# Mutating a nanobody against a bacterial GIY-YIG domain-containing protein

Target, a GIY-YIG domain-containing protein: MWYVYVLISEMDGRRYIGCSGDLQRRMREHEDGMVASTRARRPLKLIHTEQFGSRIDAMKREKFFKTGKGREFLKLSGF

Starting nanobody, numbered sequentially along the chain: EVQLVESGGGVVQPGGSLRLSCVASRITISSNLMAWYRQTPGNQRDWLATIFSSGRTRYADSVKGRFTVSRDNAKNTVYLQMNSLRPEDTALYYCRDMDSQYWGQGTLVTVSS

In silico complex, binder last:
């Protein structure tokens, strides 16, 4: 099972988008400061997830969220 | 279990104002991301405003400048002050705890002449 996830930073109010095959482990890595891109942006809150049966589909969705249309979709959804 | 109860909805004329309240239980709103959404029949719930645990706020473009989200931590209550109301603001308004993903039952706002 693969996940696309959206975190929101309480420090700067901006989102972070990622993809993982083990969501719980990845969230602990973010919380523990083991992910350089989010280390200085903690605390982070998990506000959205989407499940996929394949890594490729999850990666495609992650890429979509990082486009202009994807960002607009997330903004309108409150993410 | 988290419980959110919205109130303050009603019927108001265009240009009028209303203040919605969302009383929370089993969470401490000062620690959570709290948001307001609205829904018209046949449509998805639209995001309106978010208040962060820090007090930072964000607004949808459609309501920026007219709506203000705030909170009273002592009352464990989130507010939505709605000014300059328009007929298109007619909807069922929901409060959401973004941390637990719980929704309230909603409070109806009708803007008509």
């Amino acid at each position: 099972m693969w996940y696309v996830y959206v975190l929101i930073s309480e420090m700067d109010g901006r989102r972070y988008i990622g993809c993982s095959g083990d969501l719980q482990r990845r969230m602990r890595e973010h919380e523990d400061g083991m992910v350089a891109s989010t280390r200085a942006r903690r605390p982070l809150k998990l506000i959205h997830t989407e499940q996929f049966g394949s890594r490729i589909d999850a990666m495609k969705r992650e890429k979509f969220f990082k486009t202009g249309k994807g960002r607009e979709f997330l903004k309108l959804s409150g993410f | 279990e988290v419980q959110l109860v919205e109130s303050g909805g009603g019927v108001v004329q265009p240009g009028g104002s209303l203040r919605l309240s969302c009383v929370a239980s089993r969470i401490t709103i000062s620690s959570n991301l709290m948001a307001w959404y609205r829904q018209t029949p046949g449509n998805q719930r639209d995001w309106l405003a978010t208040i962060f645990s820090s007090g930072r706020t964000r607004y949808a473009d459609s309501v920026k400048g007219r709506f203000t989200v705030s909170r009273d931590n002592a009352k464990n209550t989130v507010y939505l002050q709605m000014n300059s109301l328009r007929p298109e603001d007619t909807a069922l308004y929901y409060c959401r705890d973004m941390d637990s993903q719980y929704w309230g039952q909603g409070t109806l706002v009708t803007v008509s002449s």

All structures and effects described here are computational predictions, not measurements.

## 1. S31F and M98I

In the binder's CDR1, S31 makes a backbone hydrogen bond to target K45, while M98 in CDR3 rests against the target's last residue, F79. With S31F and M98I, predicted binding moves downward. No reliable pose emerges. Either the added ring or the branched isoleucine could fit poorly, and the starting design remains the current lead.

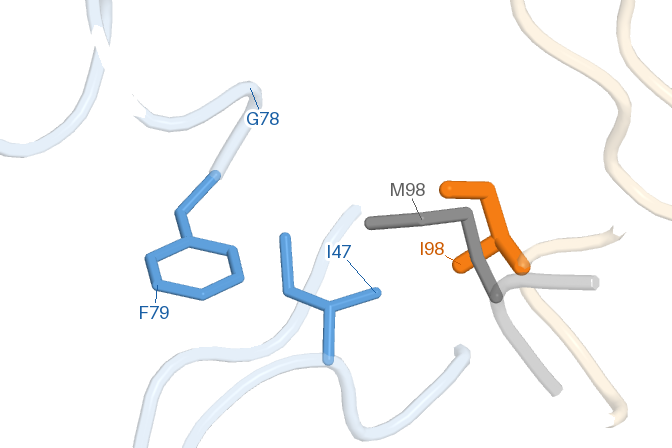
M98I near target I47, G78 and F79, with the old side chain gray, the new one orange and target residues blue. Here and below, any dashes link polar atoms that lie close in one sampled model; the text goes by what most predictions agree on, which may be fewer bonds.

## 2. D99L

Binder D99, in CDR3, lies against target K45 and forms a salt bridge with it. If the binder undergoes D99L, the complex is predicted to form more readily. Leucine keeps the packing, although the salt bridge and the S31 hydrogen bond disappear. Contact with the lysine's hydrocarbon stem may matter more than pairing with its charge. D99L enters the current lead.

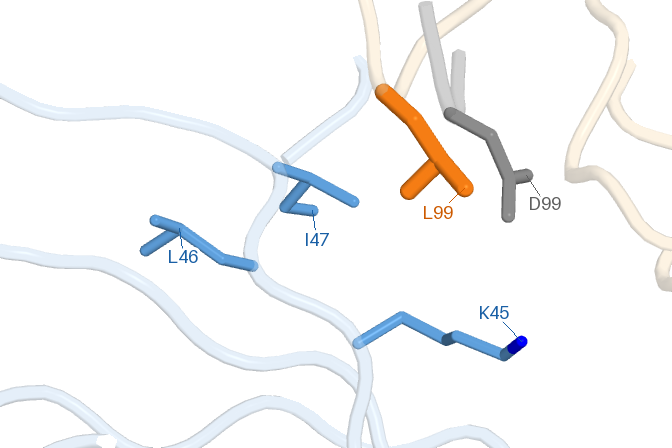
D99L beside target K45, L46 and I47.

## 3. L33T and R96I

Binder L33, in CDR1, sits against target strand residues I8 and K45; R96, in CDR3, only grazes target F79. The predicted consequence of L33T with R96I is a large loss in complex formation. The model cannot place this variant with confidence. Threonine may be too short and polar to replace leucine, but R96I could also contribute.

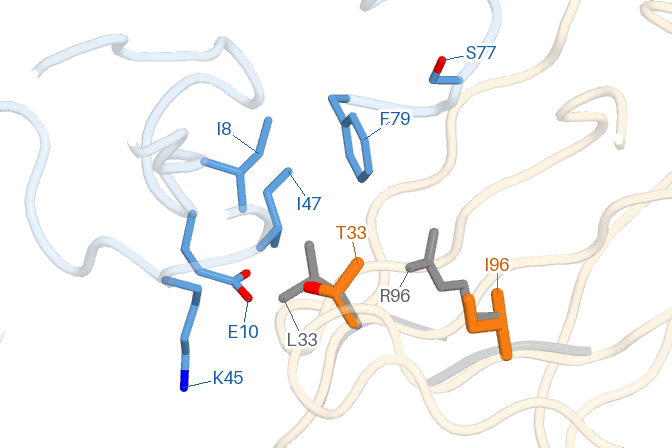
L33T and R96I overlaid on the earlier pose, near target I8, K45 and F79.

## 4. F52K and R56Y

In CDR2, binder F52 covers target I8, E10 and G13. Binder R56 hydrogen-bonds to the backbone of target M11 and leans on D12. F52K with R56Y leaves the predicted hold far looser than the current lead's. There is no dependable pose to inspect. Losing the flat ring, the arginine's hydrogen bond, or both could be responsible.

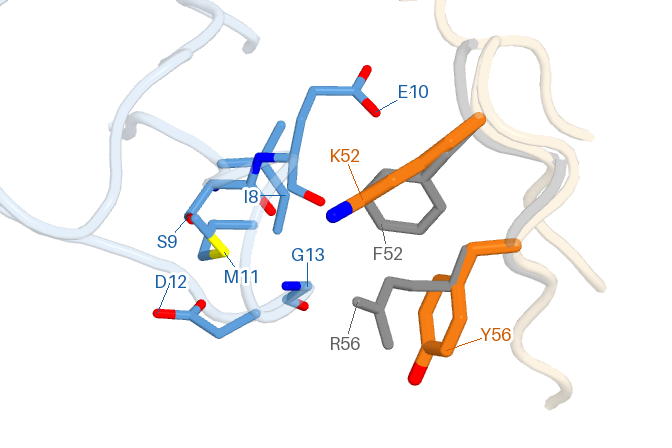
F52K and R56Y overlaid on the earlier pose, along target I8 to G13.

## 5. F52P and L99F

This step replaces the same binder ring with proline, and binder L99, which touches target K45, with phenylalanine. The model suggests that F52P and L99F leave affinity much lower than before. The pose is again uncertain. Proline offers little surface and constrains the backbone, while phenylalanine might crowd K45; their effects cannot be separated.

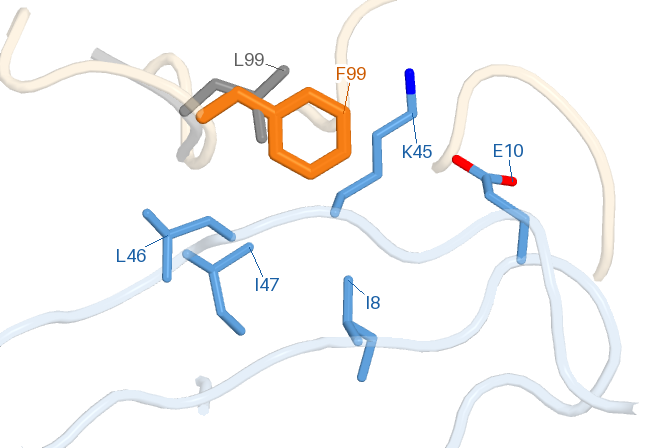
L99F overlaid on the earlier pose, near target K45, L46 and I47.

## 6. R58K

Binder R58, in CDR2, only brushes target G13 in the current lead. If the binder takes on R58K, its predicted engagement is enhanced. The lysine nestles against G13 and hydrogen-bonds to its backbone, which is accessible because glycine has no side chain. That closer fit may explain the gain, and R58K is carried forward.

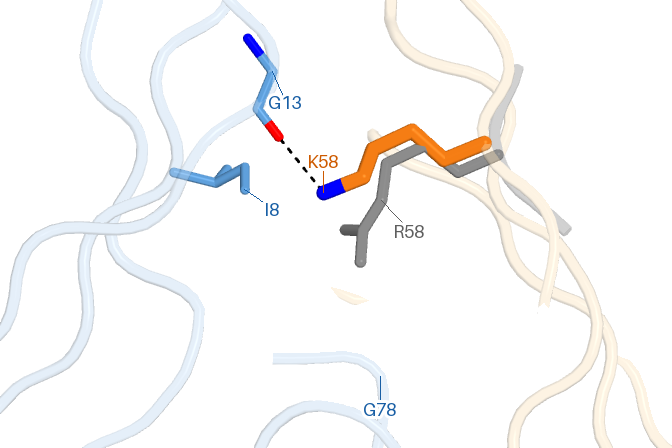
R58K near target I8, G13 and G78.

## 7. L33W

Tryptophan replaces binder L33, the leucine lying across target I8 and K45. For L33W, the direction of predicted binding is steeply downward. No convincing complex is found. The large indole probably does not fit a space that suits leucine.

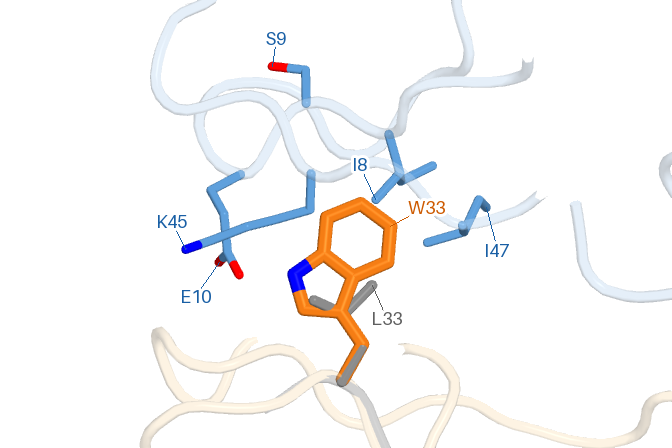
L33W overlaid on the earlier pose, near target I8, K45 and I47.

## 8. S53D and R56Q

Binder S53, in CDR2, hydrogen-bonds to target E10 through both backbone and side chain, and R56 holds the neighboring M11 and D12. With S53D and R56Q, the complex is expected to form far less readily. The binder moves to a different pose, where D53 packs against and hydrogen-bonds to target Q24, and Q56 skims target E31. Adding a negative charge and removing a positive one plausibly disfavors the acidic loop containing E10 and D12.

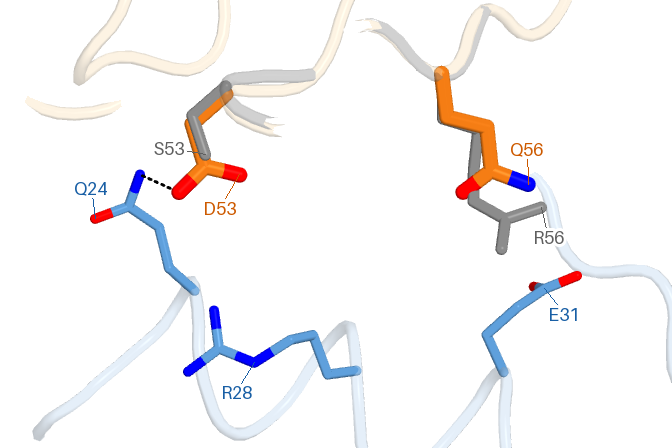
S53D and R56Q near target Q24, R28 and E31, with the old binder overlaid on the new pose.

## 9. S31N and L99Q

Binder S31 now has no consistent target contact, and L99 lies against target K45. S31N with L99Q brings a predicted gain in complex formation. N31 restores the backbone hydrogen bond to K45, and Q99 maintains the packing, so position 99 evidently need not be hydrophobic. Binder M98 also reaches target I47, while K58 loses its packing on G13. The added contacts may account for the gain, though neither mutation can be credited alone. Both join the current lead.

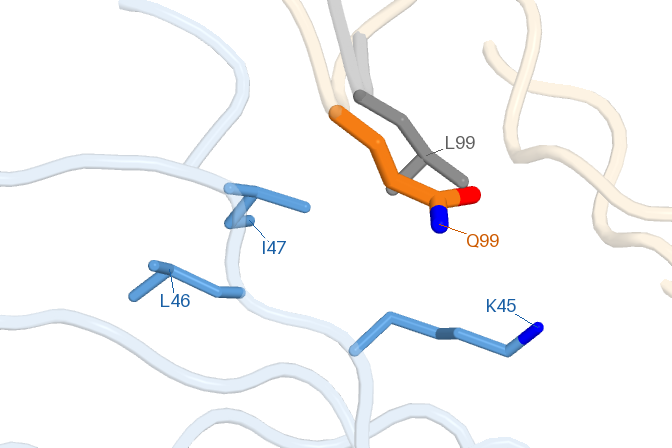
L99Q beside target K45, L46 and I47.

## 10. F52T and S54K

Binder F52 spans target I8, E10 and G13, and nearby S54 hydrogen-bonds to E10 through backbone and side chain. F52T with S54K leaves the modelled hold much looser. T52 hydrogen-bonds to E10 but lacks the ring's packing. K54 lies against E10, keeping only the backbone bond, and binder R56 loses contact with G13. The new polar groups apparently cannot replace the original fit.

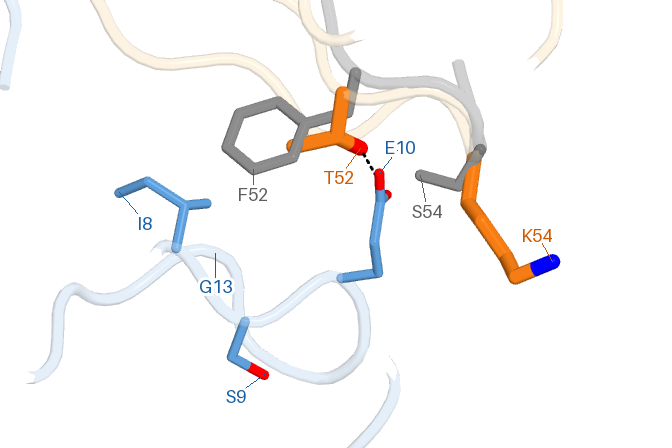
F52T and S54K near target I8, S9, E10 and G13.

## 11. F52Y

This mutation adds only a hydroxyl to the binder ring covering target I8, E10 and G13. The model suggests that F52Y leaves affinity far lower than before. Tyrosine keeps those contacts and adds a hydrogen bond to the G13 backbone, while binder M98 loses target I47. The contacts hardly explain so large a drop. Burying the hydroxyl may cost more than its bond returns.

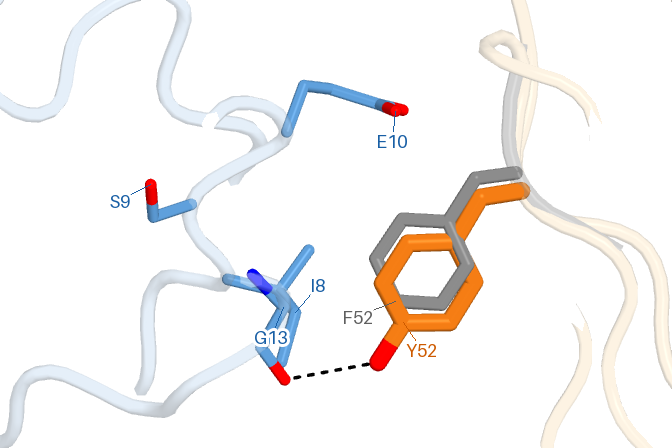
F52Y near target I8, S9, E10 and G13.

## 12. L33R

Arginine takes the place of binder L33 against target I8 and K45. If the binder takes on L33R, its engagement will likely be severely impaired. The model settles on no trustworthy pose. A long, positive side chain is probably a poor neighbor for both an isoleucine and a lysine.

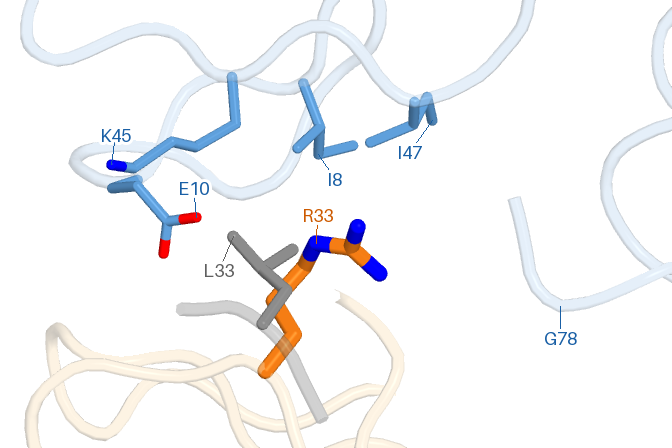
L33R overlaid with target I8, E10, K45, I47 and G78.

## 13. L33I

Binder L33, still touching target I8 and K45, is exchanged for its isomer. With L33I, predicted binding heads downward. Isoleucine reaches K45 but not I8. The binder also loses the N31 backbone bond to K45, the S54 side-chain bond to E10 and the R56 contact with G13. Since size and hydrophobicity are preserved, leucine's shape appears to matter.

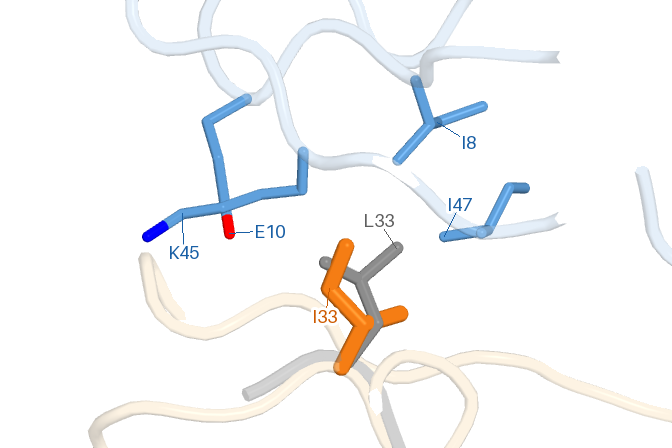
L33I near target I8, E10, K45 and I47.

## 14. R56S

Binder R56 hydrogen-bonds to the target M11 backbone and stretches over D12 and G13. If it undergoes R56S, the binder is predicted to form the complex much less readily. Serine makes no lasting contact, and binder S54 loses its side-chain bond to E10. This single mutation suggests that arginine's reach, and perhaps its charge, helps secure the target loop.

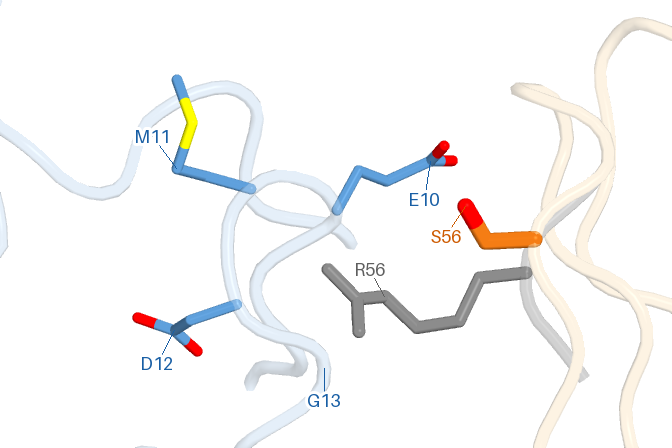
R56S beside target E10, M11, D12 and G13.

## 15. F52Y and R56I

Binder F52 and R56 together cover target I8 and the stretch from E10 to G13. The computed consequence of F52Y with R56I is a large loss in complex formation. Y52 keeps the ring contacts and bonds to the G13 backbone, but I56 only grazes E10. Isoleucine's side chain cannot hydrogen-bond to M11, although F52Y alone already produces a large drop.

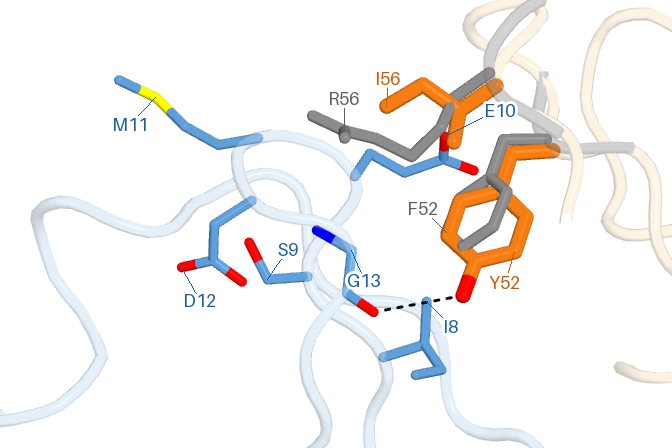
F52Y and R56I along target I8 to G13.

## 16. F52Y and R56L

Here the tyrosine substitution over target I8 is paired with leucine in place of binder R56, the partner of target M11, D12 and G13. F52Y with R56L leaves the predicted hold far looser than the current lead's. Y52 behaves as before, L56 scarcely meets G13, and binder K58 regains packing there. That contact evidently cannot offset the added hydroxyl and missing arginine.

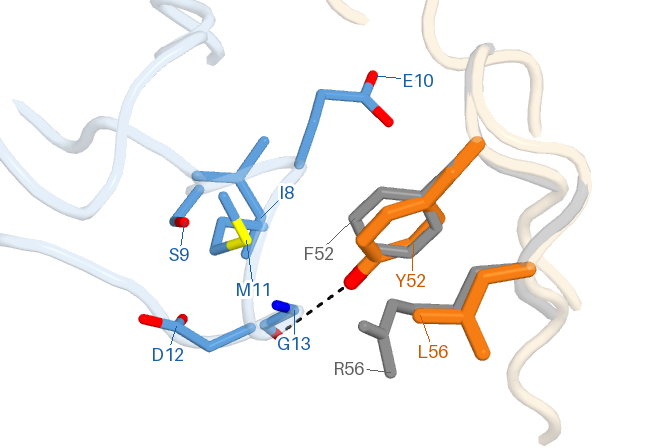
F52Y and R56L along target I8 to G13.

## 17. N32H and K58R

Binder N32, in CDR1, has no regular target contact, while K58 hydrogen-bonds to the backbone of target G13. The model suggests that N32H with K58R leaves affinity higher than before. H32 makes no regular contact either, and R58 keeps the bond, so these contacts do not explain the gain. Because step 6 favored lysine, the preference at 58 may depend on its surroundings, or H32 may help indirectly. Both mutations are kept.

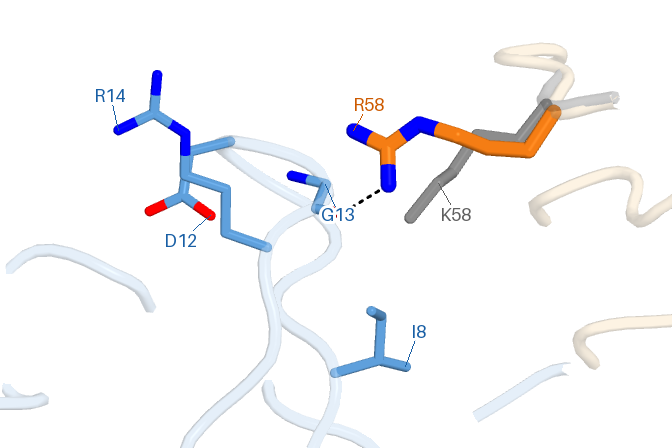
K58R near target I8, D12, G13 and R14.

## What this target wants from a binder

The best design overall comes from step 17: EVQLVESGGGVVQPGGSLRLSCVASRITISNHLMAWYRQTPGNQRDWLATIFSSGRTRYADSVKGRFTVSRDNAKNTVYLQMNSLRPEDTALYYCRDMQSQYWGQGTLVTVSS

It differs from the start by S31N, N32H and D99Q, has a confidently modelled interface, and is predicted to bind far better.

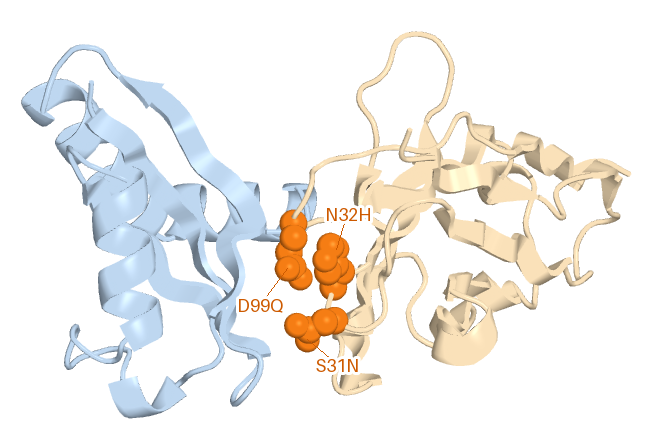
The final complex, with the target pale blue, the binder pale orange and side chains that differ from the start as orange spheres.

The predictions favor precisely shaped hydrophobic side chains over target I8: leucine at binder position 33 and phenylalanine at 52. Every variant altering either fares worse, including the conservative L33I and F52Y.

At the target's acidic loop, they favor small hydrogen-bonding serines at binder 53 and 54 for E10, and arginine at 56 for M11, D12 and G13. The serines are changed only in paired mutations, so the evidence for arginine is firmer. At binder 58, either lysine or arginine can bond to the G13 backbone.

Around target K45, the favored combination is neutral and polar: binder N31 for hydrogen bonds and Q99 for packing, with no salt bridge required. Binder M98 covers target I47 and F79. The framework adds contacts that no step tests: Y37 bonds to the target S77 backbone, W47 rests on S77 and G78, and D61 forms a salt bridge with K75.

The predictions argue against bulk, charge or altered branching at 33, polar groups at 52, shortening R56, and probably extra negative charge facing E10.